Single-residue changes in an antibody Fv directed against a MYND-type domain

The target was a MYND-type domain-containing protein from Agaricomycetidae, possibly a single domain of it: MGKITDAEEQLKKAVSVRMENGPAYDAAVSVENLGQVHEVKGDLEEARRVRLSHPADIMVCGNYDCPGETFDRSQLLACSGCQSAFYCGRACQVKDWRARHKTFCKKRT

The starting Fv comprised a heavy chain (HC) and a light chain (LC), each numbered sequentially: VH: EVKLEESGGGLVQPGGSMKLSCAASGFSLNKIQVDWVRQSPEKGLEWVAEIEKKSFDFATNYAESVKGRFTISRDDSRSVVYLQMNNLKPEDTGIYYCTGVDFKYWGQGTTLTVSS VL: DIVLTQSPASLAVSLGQRATISCRASESVTLGDLIFLNWFQQKAGQPPKFLIYAGSNLNSGVPARFSGSGSGTDFSLIIHPVEEDDTAVYFCQQATLDSITFGGGTKLEIK

Predicted starting complex, target first:
């Protein structure tokens, strides 16, 4: 509980700084990490909002092992269950599902 | 606006060759997997081939019916994907579509006719 | 390869009524809660249009009168109420990591 709150606050700071001054990739990674913190907290709607919050549609794939690229929203697929995590293709969706996301995913109403 | 456009189809005799192109606009192809799907009245929609993005080493896969005869390739600097088709058979006749982002986007198709 | 069997091959439905199209897979097209079964609409002279992904999720811009359901091997596309614009052939598709196959299609006509 406290460790998650500390991680969230540090990621919010990182997002703010990197959006202003950093490379677009580093900012997008910080946004994705913040989205994952909200998943861990069970707040999938906030995870979705945060992941979609980057101006100019700069995102990264939700699979941790995906090579470091940026994408716009039109190049990504939403998780079919929760629609709150985003992937560059089926292979990455399945890898992240098996490794992490299945624990947090809940069908969106 | 994301658009895919196929070209290069036409009439060819059995045993001949043809090269199809798929050009993208409105987004970069270098970050997505691209697939070719064909359609004929007799067999309906058939997946033909796929090519992964650079970060997945441009890995390719083919339908068994075209393995050894078709080669999918890409030139990311030109935002184009190619399908080289050799030793064409009448059963290869159909409309060929390129598609991307897990079949979310489709081109209008280009028609290949393999006939004597 | 996973064989997808659609039924019926064709159907005619009156305006405002319900159309139900079935797709049966020869083996499961799910991984846990992930579903790899999609639906496409194809009107004459046009490419396939992505309609429903992962069994039940409407693609952007698809009217709410379309719905999808199912899991494992048995899936349905439901159109209710049917409108004249729905005249098309409907295809199911599975896109597991092992293979990609399409159903034979179901022709829907409005009488």
């Amino acid at each position: 509980m406290g460790k998650i709150t500390d991680a969230e606050e540090q990621l919010k700071k990182a997002v703010s700084v990197r959006m202003e001054n950093g490379p677009a990739y580093d900012a997008a990674v910080s946004v994705e990490n913040l989205g994952q913190v909200h998943e861990v907290k069970g707040d999938l709607e906030e995870a979705r909002r945060v992941r979609l919050s980057h101006p100019a549609d700069i995102m990264v794939c939700g699979n941790y092992d995906c090579p470091g690229e940026t994408f716009d929203r039109s190049q990504l697929l939403a998780c079919s269950g929760c629609q709150s995590a985003f992937y560059c293709g089926r292979a990455c969706q399945v890898k992240d599902w098996r490794a992490r996301h299945k624990t947090f995913c809940k069908k969106r109403t | 606006e994301v658009k895919l456009e196929e070209s290069g189809g036409g009439l060819v005799q059995p045993g001949g060759s043809m090269k199809l192109s798929c050009a993208a606009s409105g987004f970069s192809l270098n970050k997505i997997q691209v697939d070719w799907v064909r359609q004929s009245p007799e067999k309906g929609l058939e997946w033909v081939a796929e090519i992964e993005k650079k970060s997945f080493d441009f890995a390719t896969n083919y339908a068994e019916s075209v393995k050894g005869r078709f080669t999918i390739s890409r030139d990311d600097s030109r935002s184009v994907v190619y399908l080289q088709m050799n030793n064409l058979k009448p059963e290869d006749t159909g409309i060929y579509y390129c598609t991307g982002v897990d079949f979310k986007y489709w081109g209008q198709g280009t028609t290949l006719t393999v006939s004597s | 390869d996973i064989v997808l069997t659609q039924s019926p091959a064709s159907l005619a439905v009156s305006l405002g009524q319900r159309a139900t199209i079935s797709c049966r897979a020869s083996e499961s097209v799910t991984l846990g809660d992930l579903i790899f079964l999609n639906w496409f609409q194809q009107k004459a002279g046009q490419p396939p249009k992505f309609l429903i992904y992962a069994g039940s999720n409407l693609n952007s811009g698809v009217p709410a009168r379309f719905s999808g359901s199912g899991s494992g091997t048995d899936f349905s596309l439901i159109i209710h109420p049917v409108e004249e614009d729905d005249t098309a052939v409907y295809f199911c598709q599975q896109a597991t990591l092992d293979s990609i196959t399409f159903g034979g299609g179901t022709k829907l006509e409005i009488k």

All structures and effects on binding were predicted rather than measured, and may be in error.

(1) The first variant carried HC p.Phe56Ile in CDR-H2, where the phenylalanine rested against target Pro67. The change was predicted to be tolerated, and the starting design remained the current lead. Isoleucine made no persistent contact with the target, while HC Asp102 gained a hydrogen bond to the backbone of target Arg90. The contact between ring and proline was therefore probably either minor or compensated by this bond.

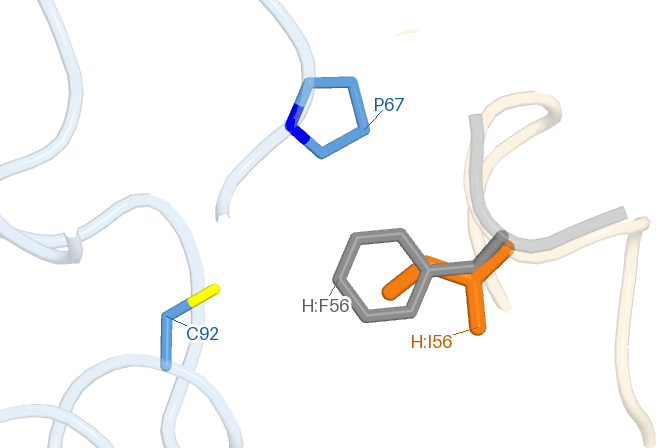
HC p.Phe56Ile beside target Pro67 and Cys92, with the old side chain in gray, the new one in orange and target residues in blue. The close-ups each come from a single predicted structure, whose polar contacts are dashed; only those that persist from model to model count as bonds in the text.

(2) LC p.Asp98Glu lengthened an acidic CDR-L3 residue that had no stable contact with the target. The variant was equivalent by the score and was not retained. Glutamate likewise found no partner. Hydrogen bonds appeared elsewhere, from LC Tyr53 to target Gln83 and from LC Ser56 to target Lys107, but brought no evident benefit.

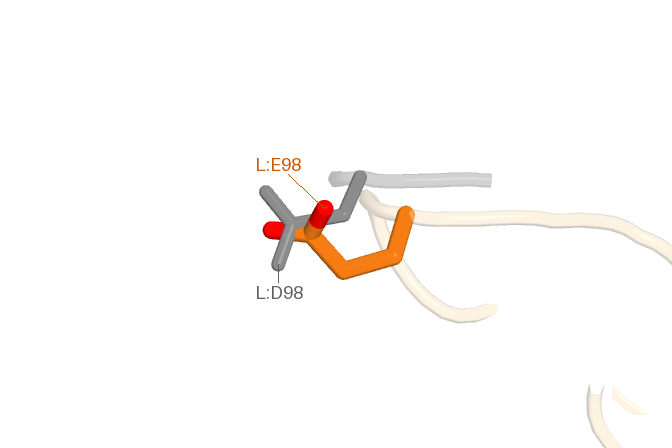
LC p.Asp98Glu, with no target residue near enough to be drawn.

(3) In CDR-L1, LC p.Leu31Trp replaced a leucine that grazed Val94, Trp97 and Arg98 on a target helix. The change was predicted to be damaging, and leucine was kept. No reliable binding pose was obtained, so new contacts could not be assigned. The rigid, bicyclic indole may have been too large for the space beside the helix.

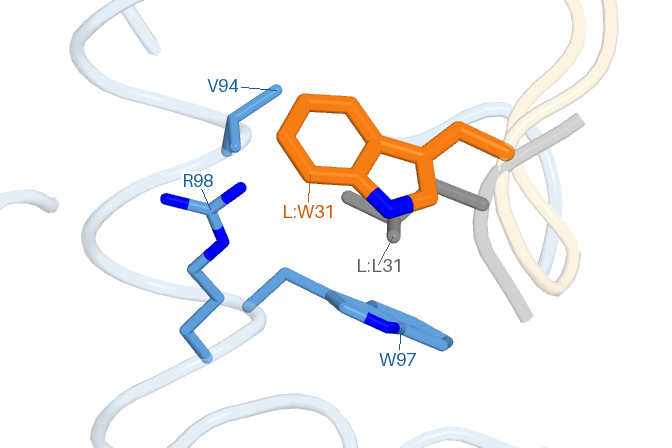
LC p.Leu31Trp with target Val94, Trp97 and Arg98.

(4) LC p.Leu34Thr altered another CDR-L1 leucine, which packed against target Gln93, Val94 and Trp97. This variant was inferior by the score and was discarded. Its placement on the target was uncertain. Threonine is shorter and more polar than leucine, and presumably could not cover the nonpolar patch formed by the valine and tryptophan.

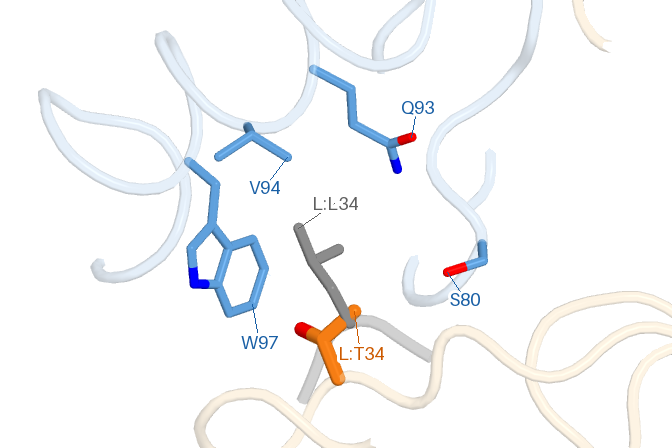
LC p.Leu34Thr superimposed on the earlier design's pose, with target Ser80, Gln93, Val94 and Trp97.

(5) LC p.Leu31Tyr revisited the leucine lying loosely against target Val94, Trp97 and Arg98. It was predicted to be tolerated, leaving the current lead unchanged. Tyrosine packed against Val94 and Arg98 and hydrogen-bonded to the latter. Meanwhile, HC Lys31 exchanged its packing and one hydrogen bond with target Thr70 for contact with Glu69, and HC Phe56 moved from target Pro67 to Ala91 and Lys95. The local gain may have been offset by these rearrangements.

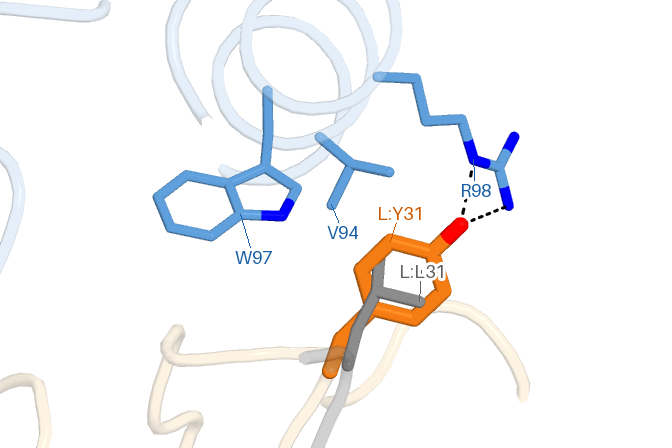
LC p.Leu31Tyr with target Val94, Trp97 and Arg98.

(6) LC p.Leu31Ser placed a small polar residue at the same site, where leucine brushed target Val94, Trp97 and Arg98. The variant was inferior by the score and was not carried forward. The complex could not be modelled with confidence. The result suggested that even a light contact from leucine was useful, or that its bulk helped to shape the loop.

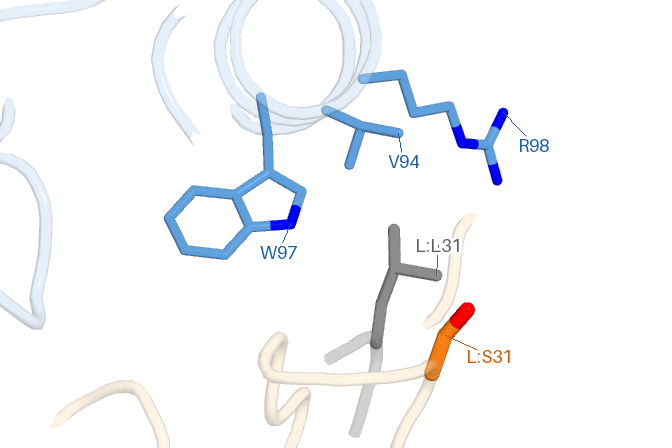
LC p.Leu31Ser with target Val94, Trp97 and Arg98.

(7) HC p.Asn30Ser shortened a CDR-H1 residue that made no lasting contact with the target. The change was neutral by the score, and asparagine stayed. Serine did not engage the target either, consistent with a position where one small polar side chain could stand in for another.

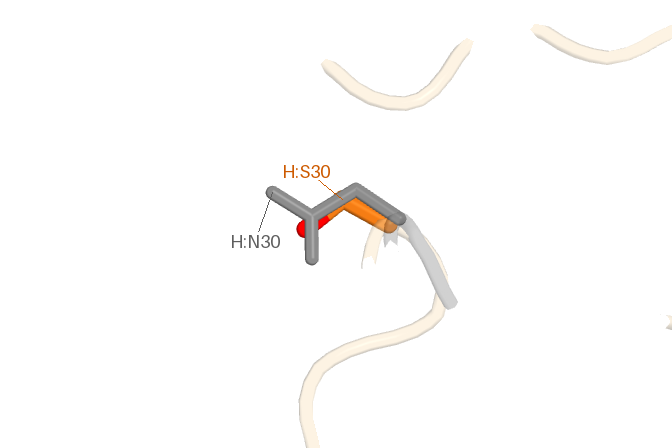
HC p.Asn30Ser, with no target residue close enough to be shown.

(8) In CDR-L2, LC p.Asn57Tyr replaced an asparagine that hydrogen-bonded to target Gln83 and the backbone of Ser80. The change was predicted to be advantageous, and this variant became the current lead. Tyrosine bonded instead to the backbone of target Gly81 and Arg108 and lay against Gln83 and Arg108. Elsewhere, LC Ile35 formed a backbone hydrogen bond to target Ser80, LC Tyr53 met target Gln83 and HC Lys53 met target Cys88, although HC Lys31 lost one bond to target Thr70. The longer side chain probably helped by bridging two target loop segments, offering both a packing surface and a polar tip.

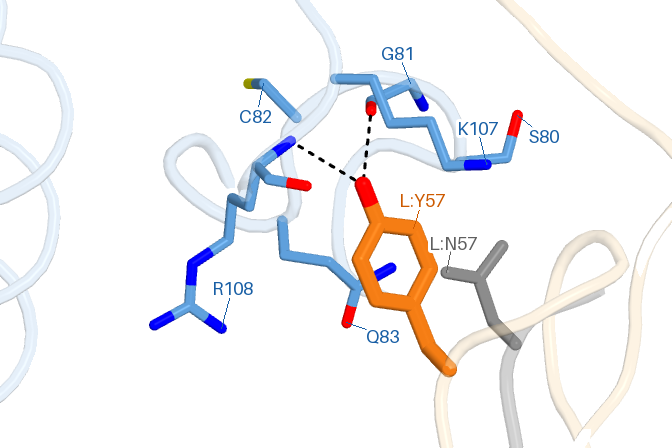
LC p.Asn57Tyr with target Ser80, Gly81, Cys82, Gln83, Lys107 and Arg108.

(9) HC p.Lys31Met removed the charge from a CDR-H1 lysine that hydrogen-bonded to the backbone of target Thr70 and lay along Phe71 and Gln75. The variant was markedly inferior by the score and was rejected. Methionine packed against target Glu69 and Phe71 without the backbone bond. HC Ser55 also lost its hydrogen bond to Glu69, while HC Phe56 gained contact with target Cys92. Methionine mimics the aliphatic stem of lysine, so the missing amino group was the likely cause.

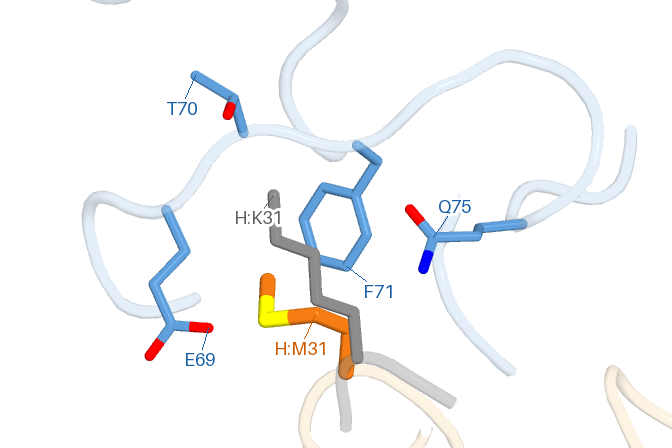
HC p.Lys31Met with target Glu69, Thr70, Phe71 and Gln75.

(10) HC p.Lys104Arg exchanged a CDR-H3 lysine that sat near the similarly charged target Arg73. The change was predicted to be tolerated but was not adopted. Arginine only skimmed target Leu77, and the close approach to Arg73 was no longer seen. With the positive charge preserved and no firm contact added, any relief of repulsion was apparently small.

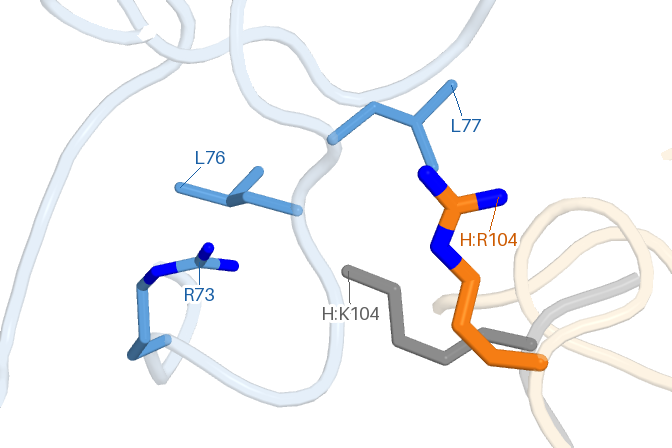
HC p.Lys104Arg with target Arg73, Leu76 and Leu77.

(11) LC p.Asp33Gln changed a CDR-L1 aspartate that, in the current lead, made only glancing contact with target Ser80, Gly81, Trp97, Cys105 and Lys106. Superior by the score, the variant became the current lead, with LC Tyr57 retained. Glutamine packed against target Trp97 and Cys105 and hydrogen-bonded to Trp97 and the backbone of Lys102 and Cys105, although LC Tyr53 lost its packing with target Gln83. The benefit plausibly came from greater reach and from an amide that, unlike a carboxylate, can both donate and accept hydrogen bonds.

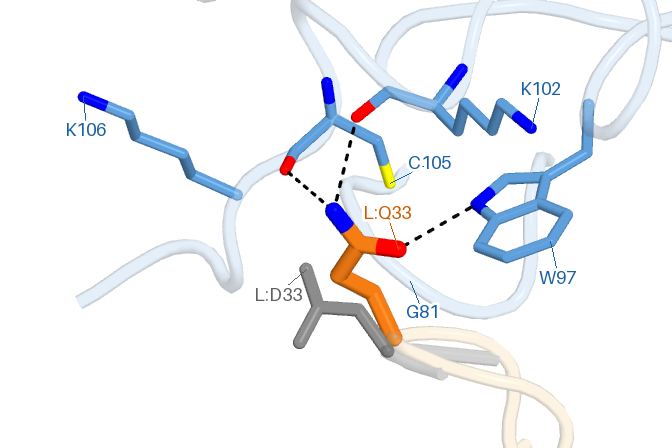
LC p.Asp33Gln with target Gly81, Trp97, Lys102, Cys105 and Lys106.

(12) LC p.Gly32Tyr added an aromatic side chain at the adjacent glycine, which lightly touched target Trp97. It was predicted to be severely damaging, and glycine was kept. No dependable pose emerged from which to explain the loss. There may have been no room for a ring, or CDR-L1 may have needed a backbone conformation readily available only to glycine.

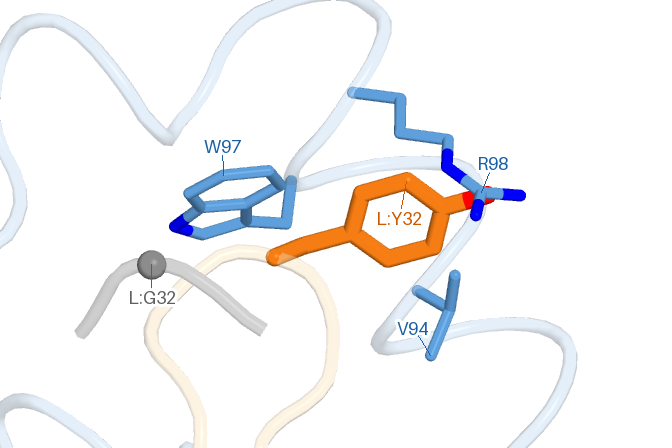
LC p.Gly32Tyr superimposed on the earlier design's pose, with target Val94, Trp97 and Arg98.

(13) In CDR-L3, LC p.Thr96His replaced a threonine in marginal contact with target Arg90. The variant was comparable by the score, so the current lead stood. Histidine had no consistent target partner. LC Phe36 gained packing against Arg90, whereas LC Leu97 lost its packing against target Arg90 and Val94, suggesting that contacts were redistributed without net gain.

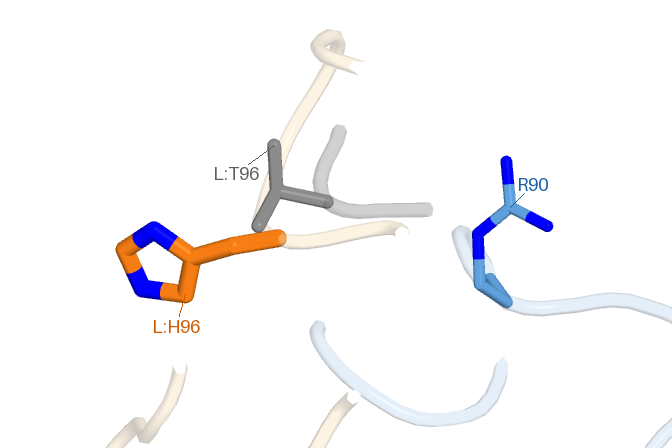
LC p.Thr96His with target Arg90.

(14) HC p.Lys31Trp returned to the lysine that bonded to the backbone of target Thr70 and now packed against Thr70, Phe71 and Gln75. The change was predicted to be damaging and was set aside. Like methionine, tryptophan rested on target Glu69 and Phe71 but lacked the backbone bond. Together, the two variants implied that nonpolar surface could not replace a flexible, charged hydrogen-bond donor here.

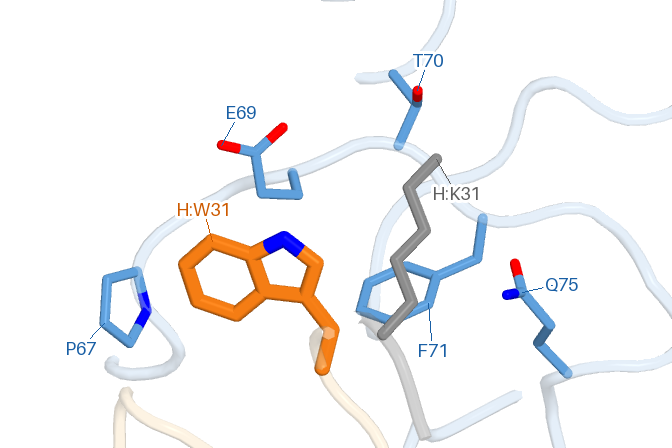
HC p.Lys31Trp with target Pro67, Glu69, Thr70, Phe71 and Gln75.

(15) LC p.Ala54His enlarged a CDR-L2 alanine that sat against target Ser80. This variant was far inferior by the score, and alanine was retained. Histidine kept the Ser80 contact, and both it and LC Tyr53 formed hydrogen bonds to target Gln83. However, LC Gln33 lost its bonds to target Trp97 and the Lys102 backbone, and LC Tyr53 lost one to the backbone of target Ala78. The ring probably disturbed the close fit of the surrounding light chain, at a cost exceeding its local gains.

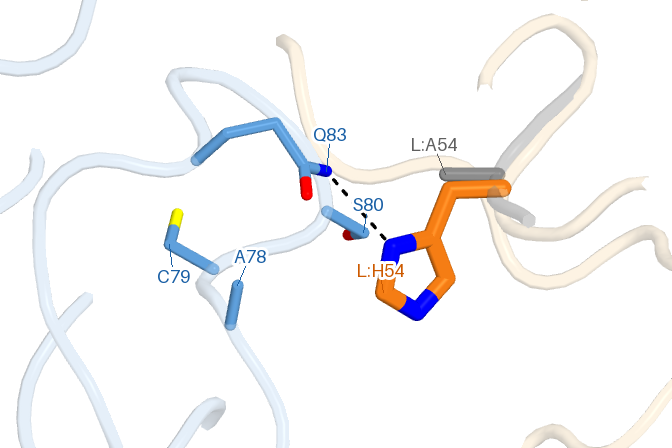
LC p.Ala54His with target Ala78, Cys79, Ser80 and Gln83.

(16) LC p.Leu31Phe replaced a leucine that by this stage packed against target Val94 and Trp97. The change was predicted to be damaging and was not kept. Phenylalanine preserved both contacts and added target Arg98, so the contacts alone did not explain the outcome. An aromatic ring may have carried a cost that tyrosine had offset by hydrogen bonding, although tyrosine was tested in an earlier background.

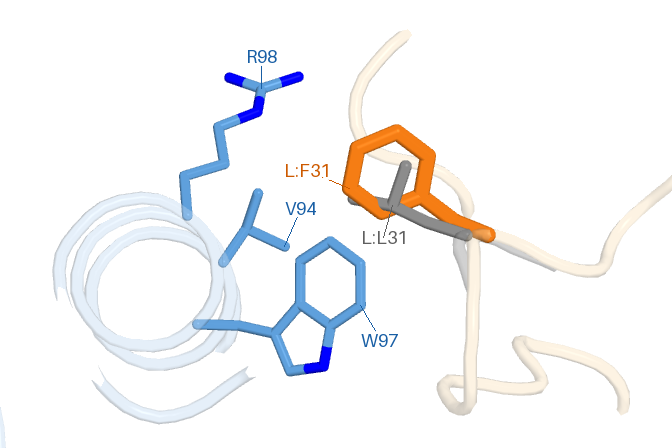
LC p.Leu31Phe with target Val94, Trp97 and Arg98.

(17) HC p.Lys53Arg exchanged a CDR-H2 lysine that leaned on target Cys88. The change was predicted to be advantageous and joined the two already in the current lead. Arginine maintained the Cys88 contact, packed against target Phe71 and formed a salt bridge with target Glu69. Since the charge was unchanged, the gain probably reflected the reach and flat shape of the guanidinium group, which suit both a carboxylate and an aromatic neighbor.

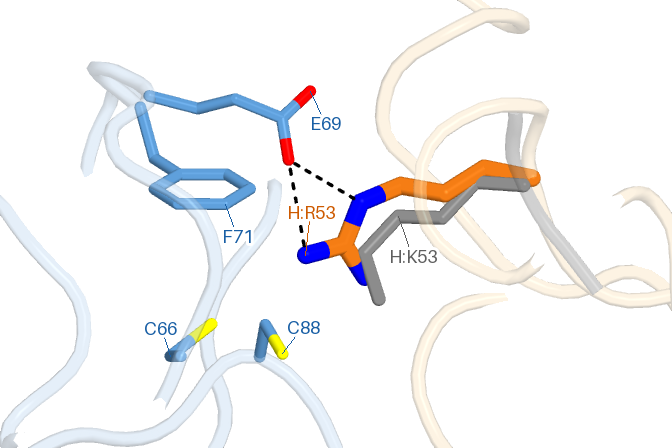
HC p.Lys53Arg with target Cys66, Glu69, Phe71 and Cys88.

The best design overall combined HC p.Lys53Arg with LC p.Asp33Gln/p.Asn57Tyr: VH: EVKLEESGGGLVQPGGSMKLSCAASGFSLNKIQVDWVRQSPEKGLEWVAEIERKSFDFATNYAESVKGRFTISRDDSRSVVYLQMNNLKPEDTGIYYCTGVDFKYWGQGTTLTVSS VL: DIVLTQSPASLAVSLGQRATISCRASESVTLGQLIFLNWFQQKAGQPPKFLIYAGSYLNSGVPARFSGSGSGTDFSLIIHPVEEDDTAVYFCQQATLDSITFGGGTKLEIK

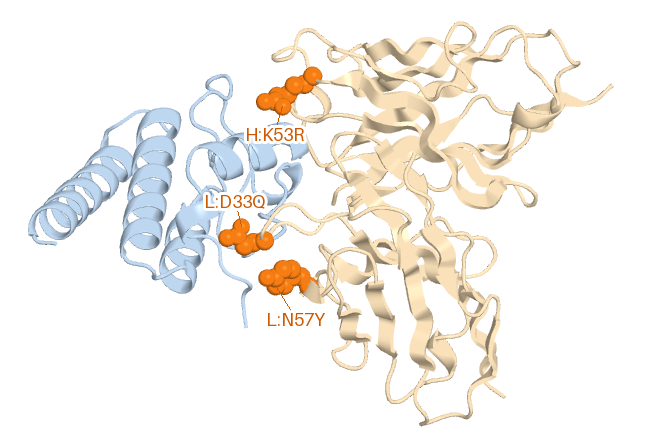
The final complex, with the target in pale blue, the binder in pale orange and side chains differing from the start as orange spheres.

This design was far superior to the start by the score, although its interface was predicted with only moderate confidence. On the heavy chain, the predictions favored long basic side chains facing target Glu69 to Phe71: arginine at HC 53 for the salt bridge, and lysine at HC 31 for the bond to the Thr70 backbone. Target Arg90 was held by a salt bridge from HC Asp102 and by contacts with LC Ala95, Leu97 and Ile100, but these positions were never varied, so their importance was inferred from the model alone.

On the light chain, the predictions favored leucines at LC 31 and 34 against target Val94 and Trp97, together with glutamine at LC 33 and tyrosine at LC 57, both of which reached the target backbone. All three retained changes lengthened a side chain already at the interface and combined packing with a polar interaction. Changes at positions out of contact, HC 30 and LC 98, made little difference.

The predictions argued against bulky replacements for LC Gly32 or Ala54, nonpolar replacements for HC Lys31, small polar residues at LC 31 or 34, and phenylalanine or tryptophan at LC 31. Overall, they favored added reach where a polar partner was available, provided that small residues and existing hydrogen bonds were preserved where the fit appeared tight.